Designing a minibinder against RPABC3

A β-sheet face poses an awkward chemical problem. At this site, tyrosines and aliphatic side chains lie among charged residues, a glycine turn and several loops, so a binder must cover nonpolar surface without leaving polar groups stranded. The target is fungal RPABC3, a subunit shared by RNA polymerases I, II and III.

Target sequence: MSGNGSDATLFEESFNVTEFDQSKYDRVARISATSSDESTILTLDINVELIQLGIGQNMTVMIATSLALDGSKSEEKGWRDTSKGNQPAEPTLADMYDYVCYGKIYKFEDGDDGKNIKVYASFGGLLLSLNGPYKKLTSLRVDYIYLLVKRQ

Starting binder, a helical protein of 71 residues: MSKEEILKEYFEFSYESFKEVFGLENEELLELIKKDARETGLGKENKMLEELGITEEDIEEAIKKFIKEKQ

Here is the predicted structure of the unmutated complex.
């Protein structure tokens, strides 16, 4: 934790997938997962062609404001285009993860007990909800984020 | 599956999801979906759409068609 990448990282937790529902659509599934410490419940709509997740799968979920490893903010939306020129692109956080989406946080709701909050984000209409402790989620009071998921 | 079918499925899922979470009137809902898709590129930091040859123009056409269908 030298500060490299940590300034852009707003959330990082391990989750275990507890539910998987692909009954409505061919390319989209809705999963539910619980963090390893059981404090945070996640629901996430995923594009099943980009990542394979099933019940019992462990995964790391990170939310960041930048994909740059030094934490700098990019003005460009989305991933870097590596198809132009022959220079290797600098490594990004996306290189370390299996599933990366760009999206927007739309809503915060206070929890019933005043200790938890619920955060909603959308990645092109694929929704994320996080329900967990305020101190883990308050850093998500931003507009635009990257969601990064890595299978463990 | 065609580009049109893939994009239609994404917009249908987006519509149902946003409607469920935000409870907006249809006109506001469609405006939000349109803005979200344009701002985030359908949640894209994925290479799948490029590999399938889906372009920004394809996305824009799909947005217009979806809005018309839902009005």
């Amino acid at each position: 934790m030298s500060g490299n990448g940590s300034d852009a990282t707003l959330f990082e937790e391990s989750f275990n997938v507890t539910e998987f529902d692909q009954s409505k659509y061919d390319r989209v599934a809705r999963i539910s997962a619980t963090s390893s410490d059981e404090s945070t419940i996640l629901t996430l709509d995923i594009n099943v062609e980009l990542i394979q997740l099933g019940i019992g799968q462990n995964m790391t979920v990170m939310i960041a404001t930048s994909l740059a490893l030094d934490g700098s903010k990019s003005e460009e939306k989305g991933w870097r285009d590596t198809s132009k020129g022959n220079q290797p692109a600098e490594p990004t956080l996306a290189d370390m993860y299996d599933y990366v989406c760009y999206g927007k946080i739309y809503k915060f709701e206070d929890g019933d007990d005043g200790k938890n909050i619920k955060v909603y984000a959308s990645f092109g209409g694929l929704l994320l909800s996080l329900n967990g402790p305020y101190k883990k989620l308050t850093s998500l009071r931003v507009d635009y984020i990257y969601l990064l998921v890595k299978r463990q | 599956m065609s580009k049109e079918e893939i994009l239609k499925e994404y917009f249908e899922f987006s519509y149902e999801s946003f409607k469920e979470v935000f409870g907006l009137e249809n006109e506001e809902l469609l405006e939000l979906i349109k803005k979200d898709a344009r701002e985030t590129g359908l949640g894209k930091e994925n290479k799948m759409l490029e590999e399938l040859g889906i372009t920004e123009e394809d996305i824009e056409e799909a947005i217009k068609k979806f809005i018309k269908e839902k009005q």

Every structure and outcome here is a computed prediction, untested by experiment. Each candidate is compared with the parent, the best design up to that point, which at first is the starting binder. Changes always refer to the binder.

1. K47P replaces a lysine in helix 3 that has no consistent contact with the target. If this proline is built into the binder, the target is predicted to find it about as tight a partner as before. P47 rests against target W79, and binder M48 reaches target C101 and L126, but binder F13, F18 and E45 each give up some packing. The gains and losses may cancel, and the parent stays.

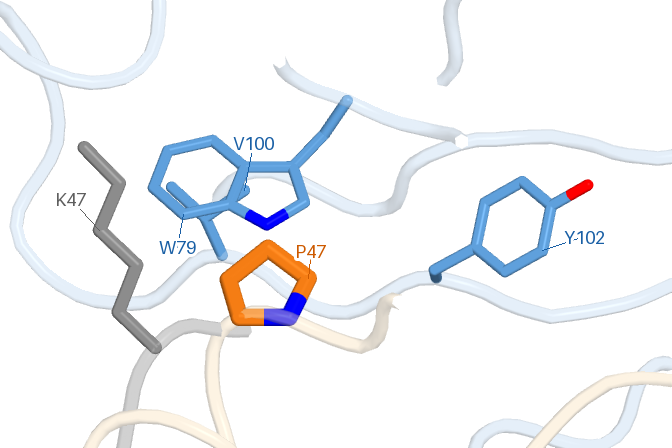
K47P near target W79, V100 and Y102, with the old binder overlaid on the new pose, the old side chain in gray, the new one in orange and target residues in blue. Dashes in these pictures mark polar contacts in a single prediction; the text counts only contacts that most of the models share.

2. E16R+F22I alters helix 1, where E16 grazes target Y25 and F22 lies against target Y106 and K107. The pair seems to hurt predicted binding and is dropped. The model cannot place this candidate reliably, so there are no new contacts to interpret. Either the charge reversal or the loss of the aromatic ring could be responsible.

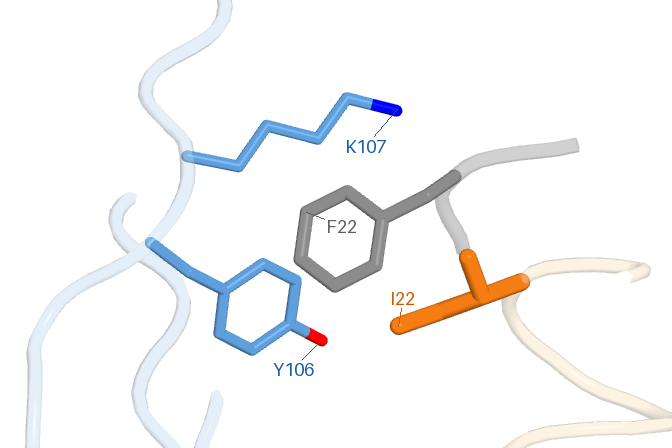
F22I with target Y106 and K107.

3. E12D shortens an acidic side chain in helix 1 that only brushes target Y25. The model says the interface is about as strong as before. D12 remains at the fringe of Y25, while binder D36 gains a hydrogen bond to target S122 and binder E9 comes close to the like charge of target D26. A peripheral residue that keeps its charge probably has little to gain or lose. The change is not kept.

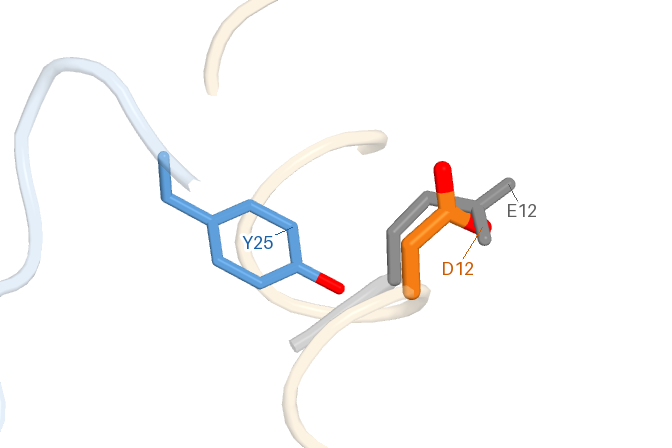
E12D beside target Y25.

4. L42A trims a leucine in the loop after helix 2, in slight contact with target F123 and G124. Introducing the alanine leaves predicted affinity about where it was. A42 still skims G124, and binder E45 loses touch with target V100. The leucine apparently contributes little to this interface, and the parent is unchanged.

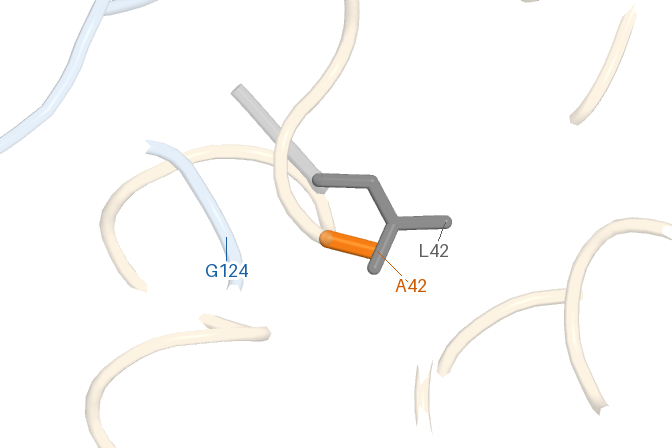
L42A next to target G124.

5. E45N changes a residue further along that loop. The glutamate contacts target G78, W79, V100 and Y146 and hydrogen-bonds to the W79 backbone. With asparagine here, the target is expected to hold the binder about as well as before. N45 retains only the contact with G78, which suggests that the glutamate's other interactions are worth little: a long list of contacts need not mark an essential residue. E45 stays.

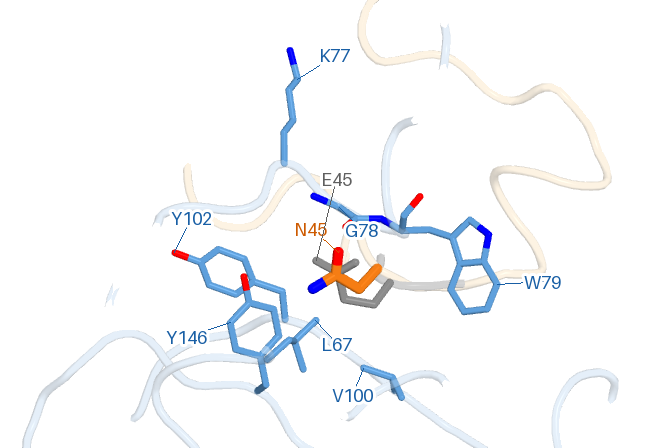
E45N among target G78, W79, V100, Y102 and Y146.

6. F13M+L49F combines changes in helices 1 and 3. F13 sits against target Y25, V28, D45 and L126, whereas L49 makes no persistent contact. The pair seems to help predicted binding, and this candidate becomes the parent. M13 keeps Y25 and V28 but leaves D45 and L126, F49 has no persistent contact either, and binder F18 loses target L127. These contacts do not explain the gain. A flexible methionine might fit more easily than a rigid ring, or F49 might steady the binder's fold, but neither change can be credited alone.

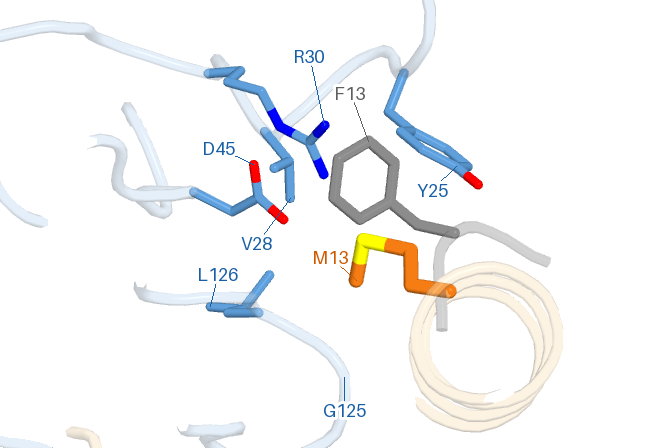
F13M with target Y25, V28, D45 and L126.

7. D36L replaces an aspartate in helix 2 that both touches target Y106 and hydrogen-bonds to it. The model says the leucine weakens the interface, so D36 is retained. L36 lies against target S122 and no longer engages Y106. Leucine resembles aspartate in shape but cannot accept a hydrogen bond, so the likely cost is the loss of a polar partner for the tyrosine hydroxyl.

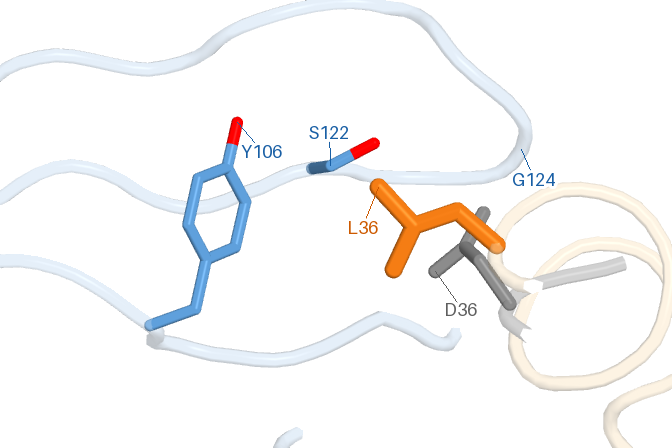
D36L near target Y106, S122 and G124.

8. F22Y adds a hydroxyl to the helix 1 ring that meets target Y106 and K107. Introducing it lowers predicted affinity, and the change is dropped. Y22 keeps its contact with Y106 but loses K107, and no new hydrogen bond to the target appears. The hydroxyl may displace the ring or shed water without compensation. The earlier candidate containing F22I also fits a preference for phenylalanine, although it carried a second change.

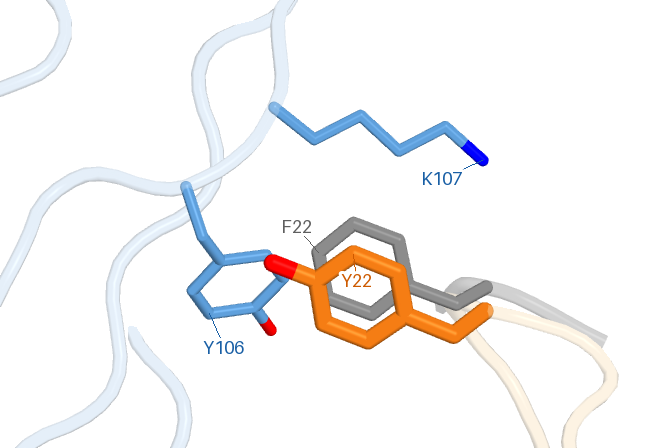
F22Y against target Y106 and K107.

9. E39G removes a helix 2 side chain that leans on target Y144 and forms a hydrogen bond with it. If glycine takes its place, the target is predicted to find the binder a looser partner. G39 is only marginally in touch with target Y102 and Y144, and a new contact between binder L32 and target Y106 evidently does not compensate. The lost hydrogen bond is one likely cause, and glycine's tendency to destabilize helices is another. The parent keeps E39.

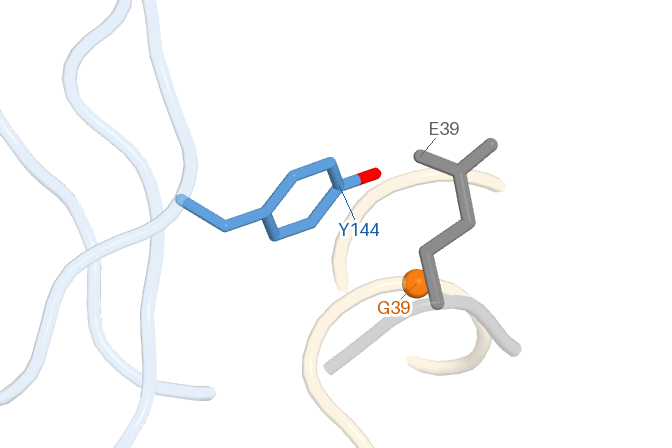
E39G facing target Y144.

10. K47P is now made in the parent carrying F13M+L49F, where the lysine just reaches target L50. The change seems to help predicted binding greatly, and it is carried forward. P47 settles against target W79 and V100, binder M48 forms a backbone-to-backbone hydrogen bond with V100, and binder E51 meets target L50, while binder M1 leaves target R27. Proline suits the start of a helix and offers a compact nonpolar ring, so it may hold helix 3 where its backbone can pair with the target's strand. The same change is neutral in candidate 1, so its value appears to depend on M13, F49 or both.

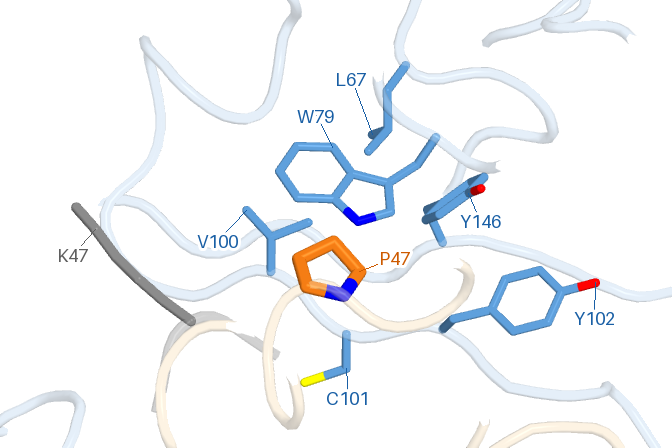
K47P with target W79, V100, C101 and Y146, the old binder overlaid on the new pose.

11. E45W puts a large aromatic group in the loop, where the glutamate now makes only glancing contact with target G78 and W79. The model says this weakens the interface severely, and it is rejected. W45 contacts target G78, W79, Y102 and Y146 and hydrogen-bonds to the G78 backbone, but the whole binder shifts, and binder E5 loses its salt bridge with target R27. Accommodating the indole probably costs more across the interface than it earns locally.

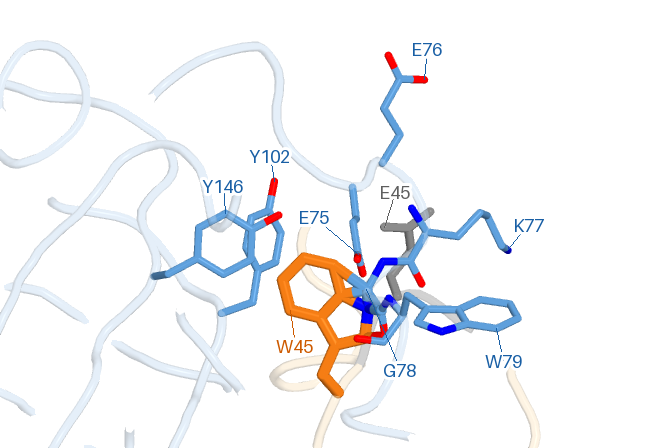
E45W near target G78, W79, Y102 and Y146, with the old binder overlaid on the new pose.

12. E9Y+S14A changes two polar residues in helix 1. E9 touches target Y25 and hydrogen-bonds to the backbone of target D26 and R27, despite the nearby negative charge of D26, while S14 rests on target G125. Introducing the pair sharply lowers predicted affinity, so neither change is kept. Y9 lies against Y25 and R27 without those hydrogen bonds, and A14 hardly reaches G125. Binder E5 and I6 also lose their packing against R27. A carboxylate is well suited to backbone NH groups, so losing it is a plausible cause, but the effect of S14A cannot be separated.

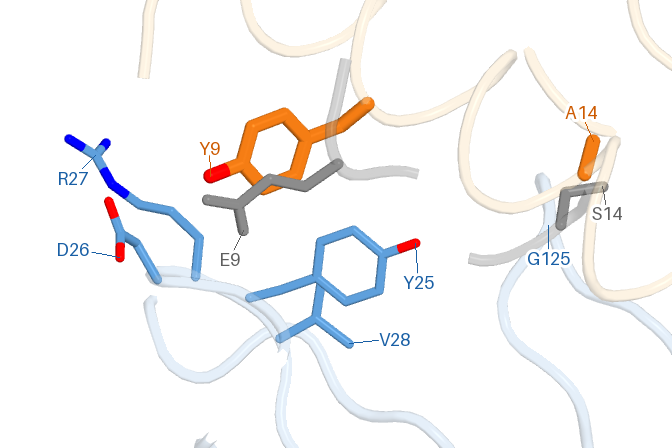
E9Y+S14A with target Y25, D26, R27 and G125.

13. Y10I replaces a helix 1 tyrosine that contacts target V28, N47 and L126 and hydrogen-bonds to N47. With isoleucine installed, the target is expected to find the binder neither tighter nor looser. I10 lies against target G125 and L126, while binder S14 gains a hydrogen bond to the G125 backbone and binder S17 gains one to target D45. These may offset what the tyrosine provided. The parent retains Y10.

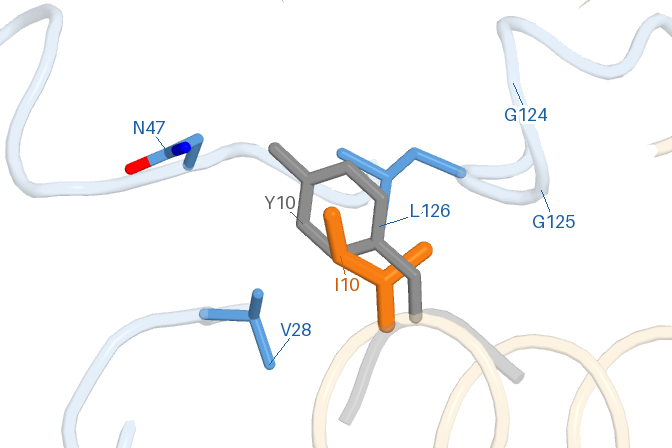
Y10I among target V28, N47, G125 and L126.

14. S2E adds a negative charge near the binder's N-terminus, where the serine grazes target R27. The change seems to do little to predicted binding and is not adopted. E2 ends up near target E49, a like charge, and forms no salt bridge with R27. Elsewhere, binder D36 hydrogen-bonds to target S122 and binder P47 touches target C101. A mobile chain end can probably tolerate mild repulsion.

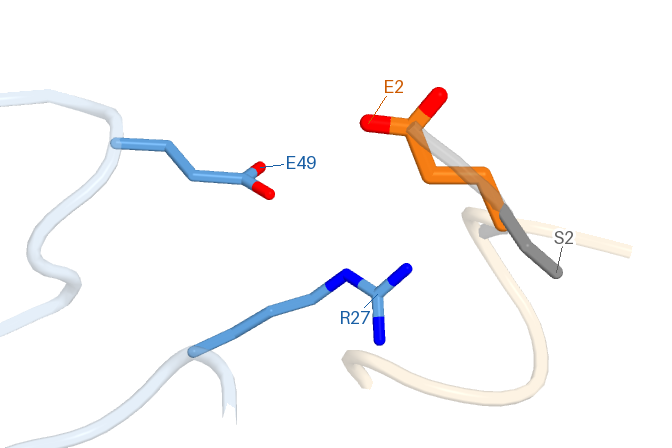
S2E near target R27 and E49.

15. M13A cuts back the helix 1 methionine that contacts target Y25, V28 and D45. The model says this strengthens the interface, and the candidate becomes the parent. A13 touches Y25 and hydrogen-bonds to it through the binder's backbone. Binder E9 gains packing against target R27, and binder D36 gains the hydrogen bond to target S122. A small, helix-favoring residue may let helix 1 seat more closely. That reading fits the sequence from phenylalanine to methionine to alanine, although only the last step is tested alone.

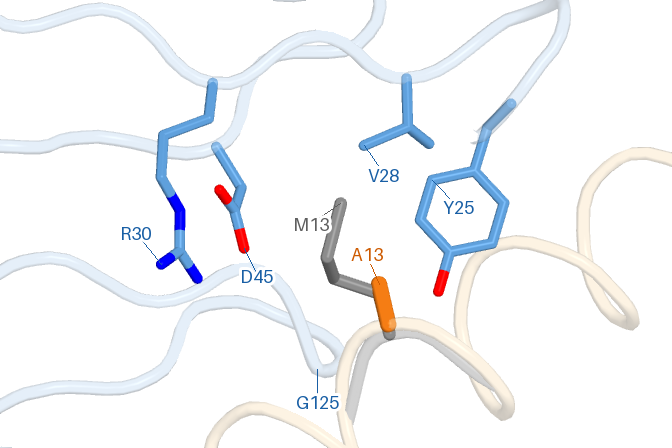
M13A with target Y25, V28 and D45.

16. E45M offers a flexible, nonpolar side chain in place of the loop glutamate, which in this parent only skims target W79. Introducing it lowers predicted affinity steeply, and E45 stays. M45 reaches target L67 and G78, but the binder moves, losing the salt bridge from its E5 to target R27 and the hydrogen bond from its E9 to the target V28 backbone. As with tryptophan, new contacts at this loop appear to come at the expense of helix 1.

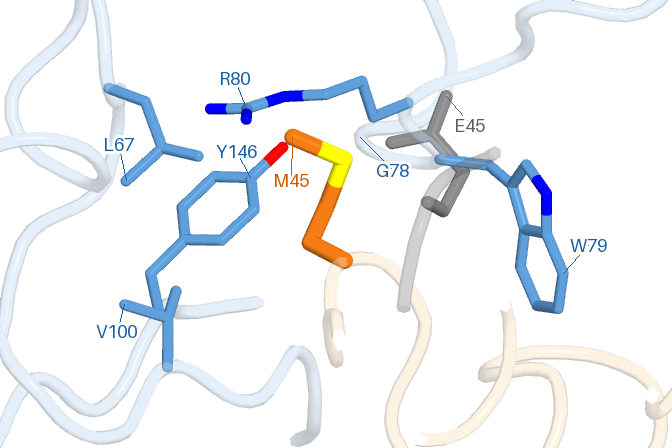
E45M near target L67, G78 and W79, with the old binder overlaid on the new pose.

17. E45L places a branched aliphatic residue at the same position, again replacing the glutamate's light contact with target W79. If leucine is built in, the target is predicted to find the binder a much looser partner, so the parent stands. L45 meets target G78 and Y102, while binder E9 loses its R27 packing and V28 hydrogen bond, and binder Y10 loses packing against target N47. Tryptophan, methionine and leucine all fare badly here, whereas asparagine is tolerated, albeit in the starting binder. Nonpolar character is therefore a likelier common cause than size or loss of charge alone.

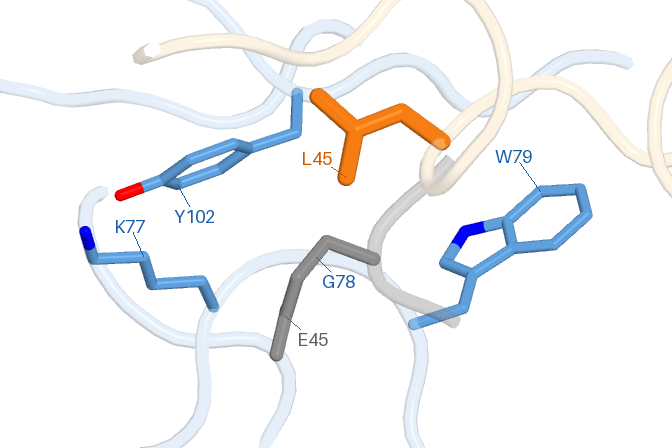
E45L beside target G78, W79 and Y102.

The best design overall is candidate 15, which differs from the starting binder by F13A+K47P+L49F. It is predicted to bind far better than the start, and the model is confident in its interface.

Final binder: MSKEEILKEYFEASYESFKEVFGLENEELLELIKKDARETGLGKENPMFEELGITEEDIEEAIKKFIKEKQ

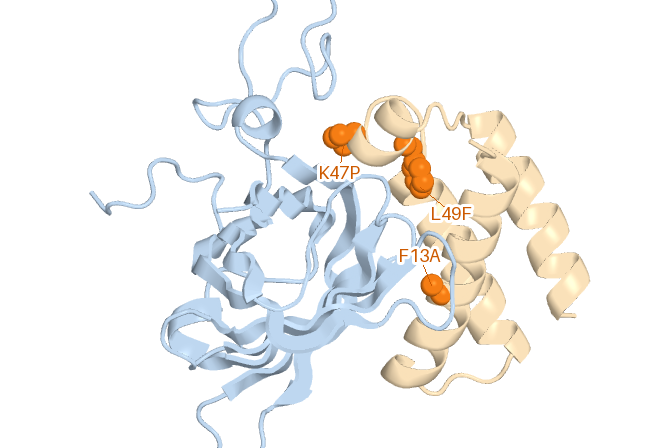
The whole final complex, with the target in pale blue, the binder in pale orange and the side chains that differ from the start as orange spheres.

Along helix 1, the predictions favor a small residue at binder position 13, close to target Y25, and an unsubstituted phenyl ring at 22, against target Y106 and K107. They also favor keeping E9, which binds the target backbone from D26 to V28, and S14, beside target G125, although these two are tested only together. Binder E5 pairs with target R27, and binder S17, F18 and V21 contact the sheet, but none of these is varied. In helix 2, the target's tyrosines appear to want polar partners, with binder D36 serving Y106 and binder E39 serving Y144.

At the start of helix 3, the predictions favor proline at binder position 47, against target W79 and V100, where it accompanies a backbone hydrogen bond from binder M48. That benefit appears only once positions 13 and 49 have changed, so A13, P47 and F49 are best kept together. Binder positions 2, 10, 12 and 42 tolerate the replacements tried. The changes to avoid are tyrosine or possibly isoleucine at 22, leucine at 36, glycine at 39, the E9Y+S14A pair, and large nonpolar side chains at 45, where the predictions favor staying polar.